The target is a thioredoxin domain-containing protein from a viral metagenome: MPALPLLTELRDRAHFAEVLQKNPGLFIVKFGAEWCGPCKKIEGLVHEWFEQTNEKVQCAVIDVDEAFDVYAFLKSKKMVNGIPAILCYEKGNINYVPNDVVIGADPEQVGAFFTRCLSKVM

The starting antibody Fv, numbered sequentially along each chain: VH: EVQLVQSGAEVKKPGESLKISCKGSGYSITDDFIGWVRQMPGKGLEWMGIIRPSNGVTRYSPSFQGQVTISADKSISTAYLQWSSLKASDTAMYYCARVDIPEGALVSDIWGQGTMVTVSS VL: DIQMTQSPSTLSASVGDRVTITCRASQSIYTFLAWYQQRPGKAPKLLIYKASTLESGVPSRFSGSGSGTEFTLTISSLQPDDFATYYCQHLYFGRTPFTFGQGTKVEIK

All structures and binding effects here are model predictions, and experiments might show something different.

## Trial 1: three phenylalanines

With heavy p.Phe33Glu and light p.Phe32Met/p.Phe93Ser, the calculation has no real preference, and the starting design stays. The pose, however, changes. Originally, heavy Phe33 rests on target Ser119, light Phe32 on Gly111, and light Phe93 across Trp49, Thr115, Leu118, Ser119 and Met122. Now light Met32 has no steady partner, while heavy Glu33 hydrogen-bonds to target Asn95 and light Ser93 to Asn93, Val97 and Asn99. The three rings probably help hold the antibody at its original site.

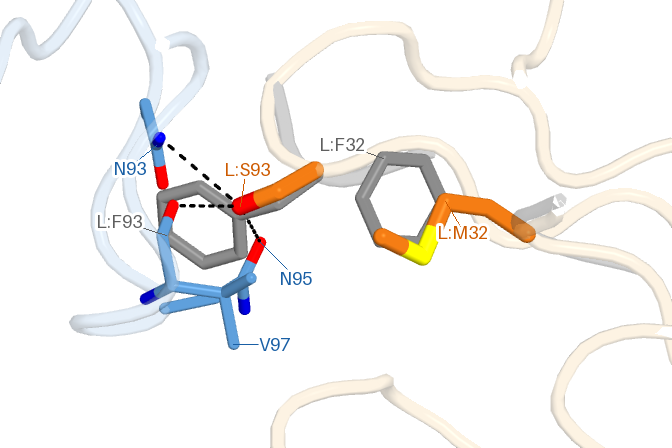
Light p.Phe32Met/p.Phe93Ser near target Asn93, Asn95 and Val97, with the old binder laid onto the new pose; old side chains are gray, new ones orange and target residues blue. In every panel, a dashed line is a polar contact in that particular model; the description keeps to bonds found in a majority of the models.

## Trial 2: heavy 104, light 32

Heavy p.Gly104Asp with light p.Phe32Tyr is expected to be a much weaker binder, and it has no reliable pose. In the starting design, heavy Gly104 in CDR-H3 skims target Ala112, Thr115 and Arg116, and light Phe32 lies on Gly111 of the same helix. Both replacements add polar atoms where room may be scarce, and either could be responsible.

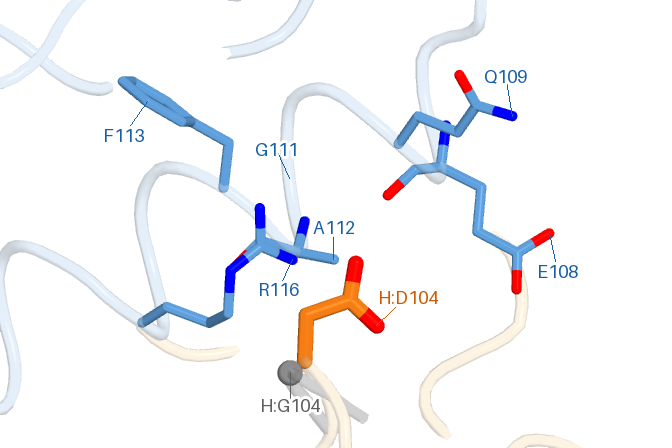
Heavy p.Gly104Asp laid onto the earlier pose, near target Gly111, Ala112 and Arg116.

## Trial 3: heavy 33

The calculation strongly disfavors heavy p.Phe33Trp on its own. The CDR-H1 phenylalanine sits against target Ser119, whereas the tryptophan variant cannot be placed with confidence. The larger indole is probably too bulky beside the end of this helix.

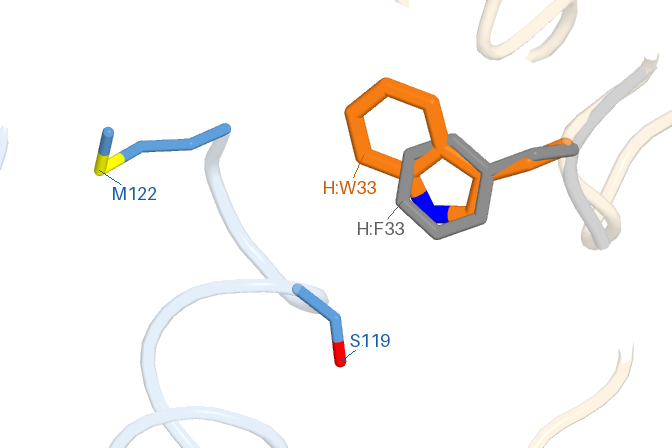
Heavy p.Phe33Trp laid onto the earlier pose, beside target Ser119 and Met122.

## Trial 4: light 31, 92 and 95

Light p.Thr31Ser/p.Tyr92Leu/p.Arg95Gln is expected to bind much more weakly. In the starting design, Thr31 hydrogen-bonds to target Glu108, while in CDR-L3 Tyr92 lies against Trp49 and Arg95 forms a salt bridge with Glu48. The variant finds no dependable pose. Removing a ring and a charge from the same loop may be too much, though their effects cannot be separated.

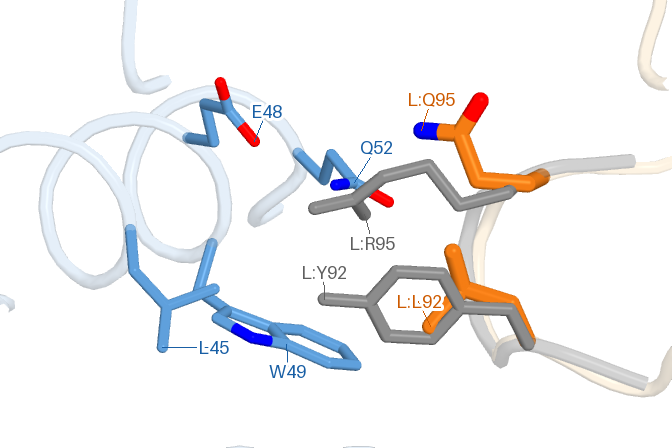
Light p.Tyr92Leu/p.Arg95Gln with target Leu45, Glu48, Trp49 and Gln52.

## Trial 5: heavy 52, light 31

Heavy p.Arg52Lys with light p.Thr31Ser is favored by the calculation and becomes the best design so far. In CDR-H2, Arg52 hydrogen-bonds to the backbone of target Ser119 and Lys120 and leans on Lys120. Lysine keeps the Ser119 bond and lies against Met122, plausibly pairing a positive tip near the helix end with a nonpolar stem beside the methionine. Light Ser31 retains the bond to target Glu108, so threonine's methyl looks dispensable. Neither replacement can be credited alone, and both are carried forward.

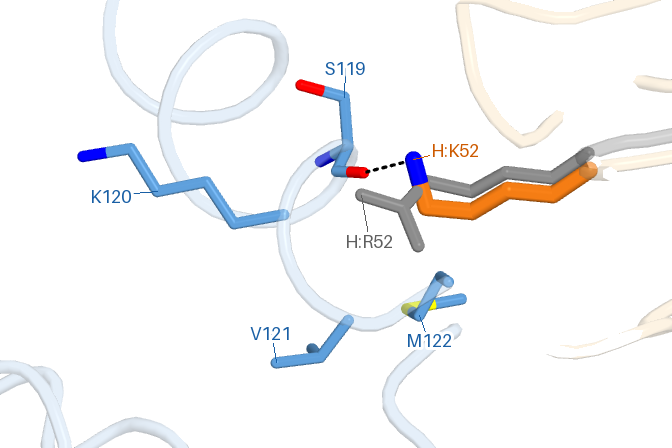
Heavy p.Arg52Lys beside target Ser119, Lys120, Val121 and Met122.

## Trial 6: heavy 57, light 30 and 94

Combining heavy p.Val57Ile with light p.Tyr30Lys/p.Gly94Asp is heavily disfavored, and no convincing pose emerges. Beforehand, light Tyr30 covers target Leu45 and Pro107, while heavy Val57 only grazes Met122 and light Gly94 grazes Gln52. Lysine is a poor substitute for a ring on that nonpolar patch, and aspartate may put negative charge near target Glu48, but neither explanation is tested alone.

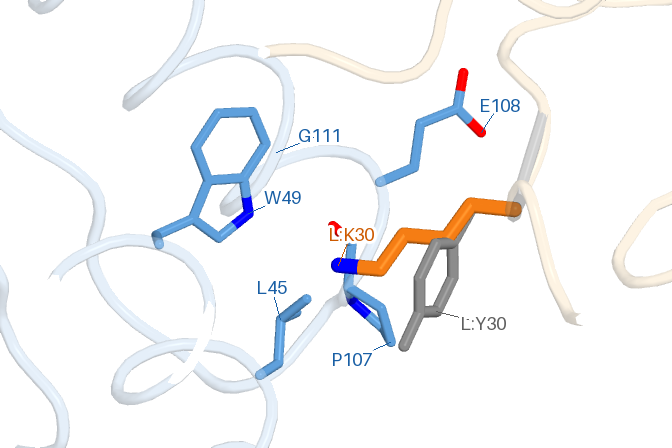
Light p.Tyr30Lys laid onto the earlier pose, near target Leu45, Trp49 and Pro107.

## Trial 7: heavy 52 and 55, light 95

A weaker binder is expected from heavy p.Lys52Arg/p.Asn55Arg with light p.Arg95Gly. Heavy Arg55 reaches much farther than asparagine, bonding to the backbone of target Ser119, Lys120 and Met122, but the restored Arg52 keeps only the Met122 contact. Light Gly95 gives up the Glu48 salt bridge and a hydrogen bond to Gln52. Heavy Phe33 and light Phe93 also come away from target Ser119, so the new bonds apparently fail to repay the losses.

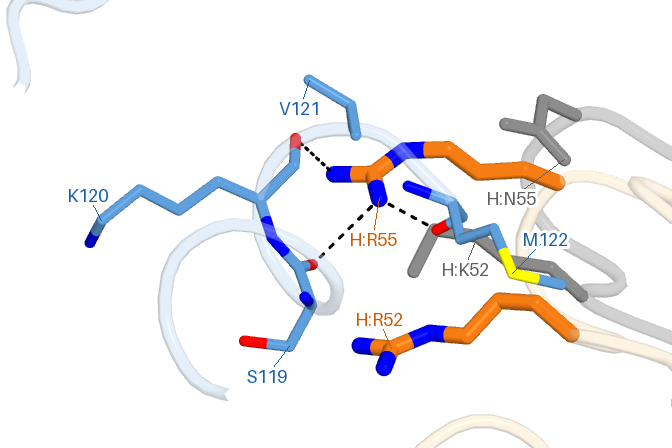
Heavy p.Lys52Arg/p.Asn55Arg around target Ser119, Lys120, Val121 and Met122.

## Trial 8: heavy 33, light 95

Heavy p.Phe33Met with light p.Arg95Lys is expected to bind about as well as the best design so far, and is not kept. Heavy Met33 contacts target Met122 where phenylalanine touched Ser119. Light Lys95 only brushes Glu48 and Gln52, losing both of arginine's bonds, while heavy Lys52, Val57 and Leu106 gain packing. The salt bridge therefore seems expendable, at least with these gains to offset it.

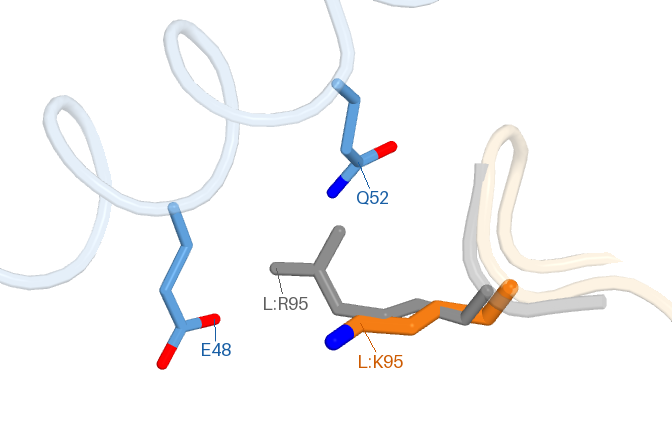
Light p.Arg95Lys near target Glu48 and Gln52.

## Trial 9: heavy 101, light 92 and 93

The calculation comes down firmly against heavy p.Ile101Arg with light p.Tyr92Trp/p.Phe93Leu. The contacts do not explain why. Heavy Arg101 hydrogen-bonds to target Ser119, which isoleucine hardly reached; light Trp92 adds Leu45 to the Trp49 contact; and light Leu93 keeps phenylalanine's partners. Partly burying a charge or losing the flat ring at light 93 could carry a cost, but that is conjecture.

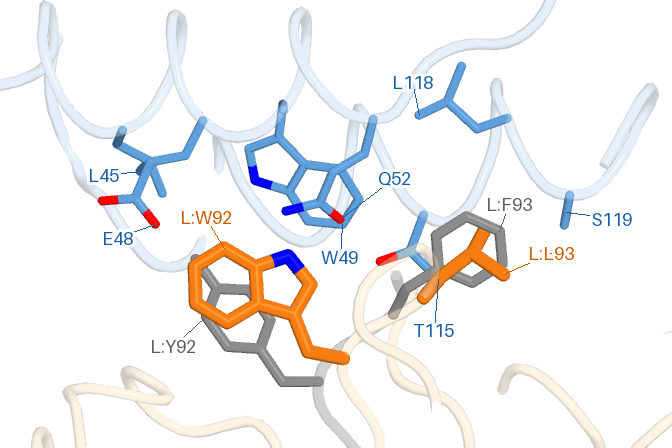
Light p.Tyr92Trp/p.Phe93Leu against target Leu45, Trp49, Thr115, Leu118 and Ser119.

## Trial 10: heavy 33 and 108, light 95

Heavy p.Phe33Met/p.Ser108Ile with light p.Arg95Lys is expected to be a stronger binder, and all three replacements enter the best design so far. Heavy Met33 again meets target Met122, and light Lys95 again lacks the salt bridge. Heavy Ile50 now packs against Met122, and Lys52 against Ser119 and Lys120. The only sequence difference from trial 8 is heavy Ile108, which points to it as the source of the gain in this background. Neither serine nor isoleucine there holds a target contact, so it may act by shaping CDR-H3.

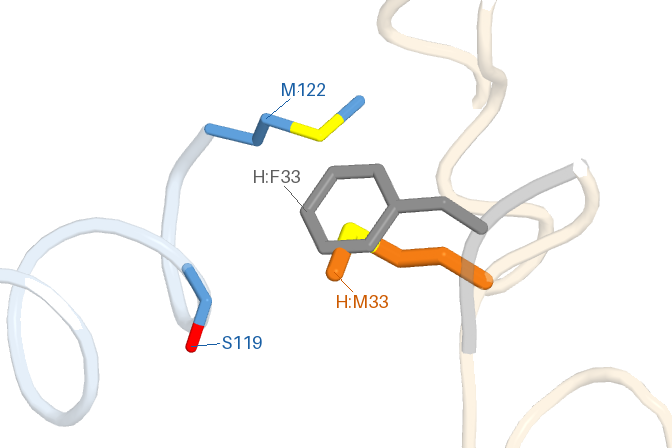
Heavy p.Phe33Met beside target Ser119 and Met122.

## Trial 11: heavy 57 and 104

For heavy p.Val57Met/p.Gly104Pro, the expectation is a far weaker binder. Methionine keeps valine's contact with target Met122, while proline retains only a glancing contact with Ala112, losing those to Thr115 and Arg116. New polar bonds elsewhere, including light Lys50 to target Glu108, do not rescue it. Both variants that replace heavy Gly104 fare badly, suggesting a need for glycine's small size or flexibility, although each carries a second replacement.

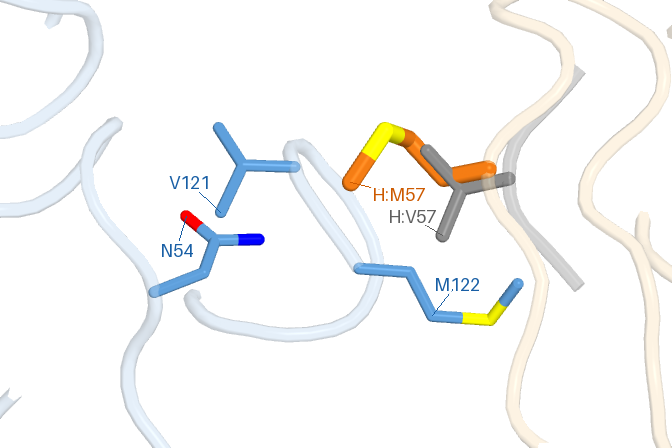
Heavy p.Val57Met near target Asn54, Val121 and Met122.

## Trial 12: heavy 50

Heavy p.Ile50Met is neither favored nor disfavored, so isoleucine stays. Both side chains lie against target Met122, which suggests that this CDR-H2 position accepts a medium-sized nonpolar group, branched or not.

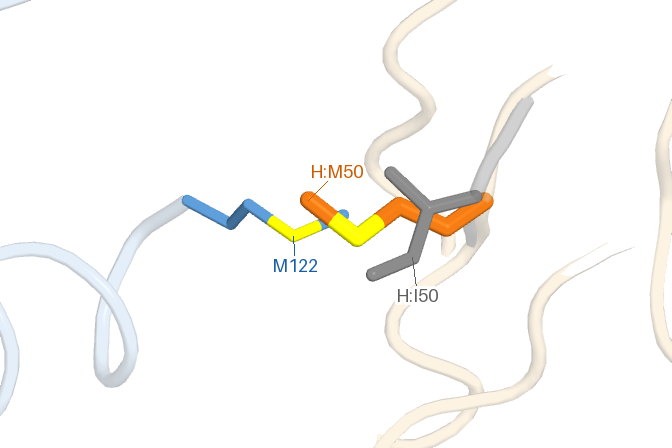
Heavy p.Ile50Met next to target Met122.

## Trial 13: light 92 and 94

Light p.Tyr92Lys/p.Gly94Arg is disfavored by the calculation. The antibody shifts to another pose, with light Lys92 on target Gln52 where tyrosine lay on Trp49. Glycine's backbone bond to Gln52 has a counterpart in light Arg94, which also reaches Met1, Ala3, Glu51, Thr53 and Asn54. These additions apparently do not make up for the original fit, including the aromatic contact with Trp49.

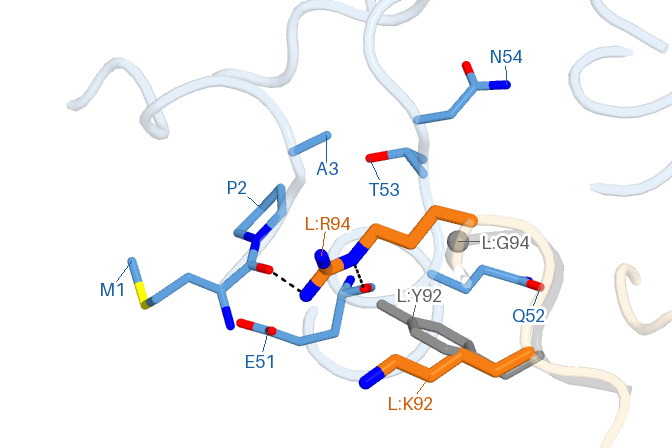
Light p.Tyr92Lys/p.Gly94Arg near target Met1, Ala3, Glu51, Gln52 and Asn54, with the old binder laid onto the new pose.

## Trial 14: heavy 55, light 94

Heavy p.Asn55Tyr together with light p.Gly94Thr is expected to be a markedly weaker binder. Heavy Tyr55 presses on target Lys120 and Val121, which asparagine only brushed, and neighboring Lys52 loses Met122. Light Thr94 packs against target Trp49 and Gln52 but lacks glycine's backbone hydrogen bond. Added bulk at either position may displace better interactions.

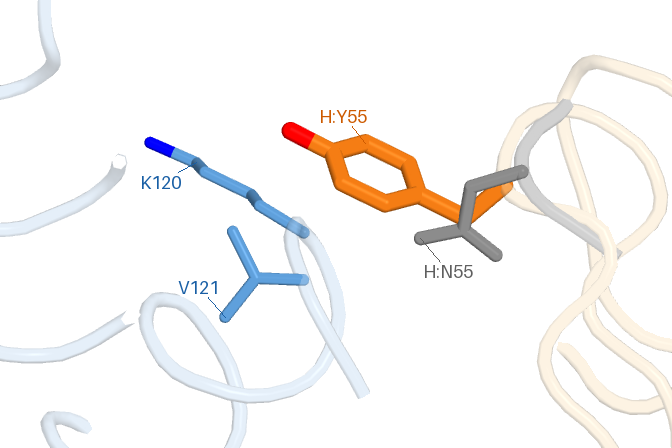
Heavy p.Asn55Tyr beside target Lys120 and Val121.

## Trial 15: heavy 102

The calculation favors heavy p.Pro102Arg, and it is kept. Neither residue makes a lasting target contact, so the effect is probably indirect, perhaps from freeing the CDR-H3 backbone. Adjacent heavy Ile101 settles onto target Thr115, heavy Asn55 bonds to the Val121 backbone, and heavy Arg59 bonds to Gln52. In exchange, heavy Lys52 loses its packing on Ser119, and light Phe93 its packing on Thr115.

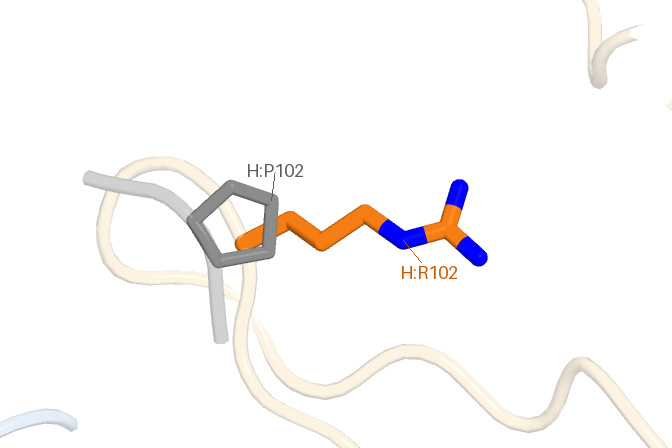
Heavy p.Pro102Arg, with no target residue close enough to be drawn.

## The final design and what the target wants

The best design overall carries heavy p.Phe33Met/p.Arg52Lys/p.Pro102Arg/p.Ser108Ile and light p.Thr31Ser/p.Arg95Lys. Its interface is confidently modelled, and it is expected to be a much stronger binder than the starting design.

Final sequence: VH: EVQLVQSGAEVKKPGESLKISCKGSGYSITDDMIGWVRQMPGKGLEWMGIIKPSNGVTRYSPSFQGQVTISADKSISTAYLQWSSLKASDTAMYYCARVDIREGALVIDIWGQGTMVTVSS VL: DIQMTQSPSTLSASVGDRVTITCRASQSIYSFLAWYQQRPGKAPKLLIYKASTLESGVPSRFSGSGSGTEFTLTISSLQPDDFATYYCQHLYFGKTPFTFGQGTKVEIK

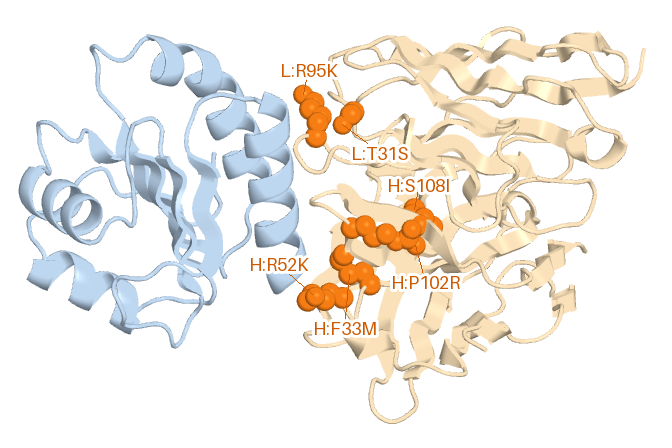
The whole final complex, with the target pale blue, the binder pale orange and side chains that differ from the start as orange spheres.

The predictions favor light-chain aromatics across the target's two helices: Tyr30 on Leu45 and Pro107, Phe32 on Gly111, Tyr92 on Glu48 and Trp49, and Phe93 on Trp49 and Leu118. A small hydroxyl at light 31 serves target Glu108, whereas a salt bridge from light 95 to Glu48 appears optional.

At the target's C-terminus, they favor moderately sized nonpolar residues at heavy 33, 50 and 57 around Met122, with heavy Lys52, Asn55 and Arg59 bonding to exposed backbone. Heavy Ile101 and Leu106 cover target Thr115, and CDR-H3 benefits from Arg102 and Ile108 without either holding a direct contact.

The clearest thing to avoid is tryptophan at heavy 33. Replacing heavy Gly104, light Gly94 or light Tyr92, or enlarging heavy Asn55, is also disfavored every time, though only ever in combination with other replacements. Extra contacts alone are a poor guide here, since several variants gain them and are still predicted to bind more weakly.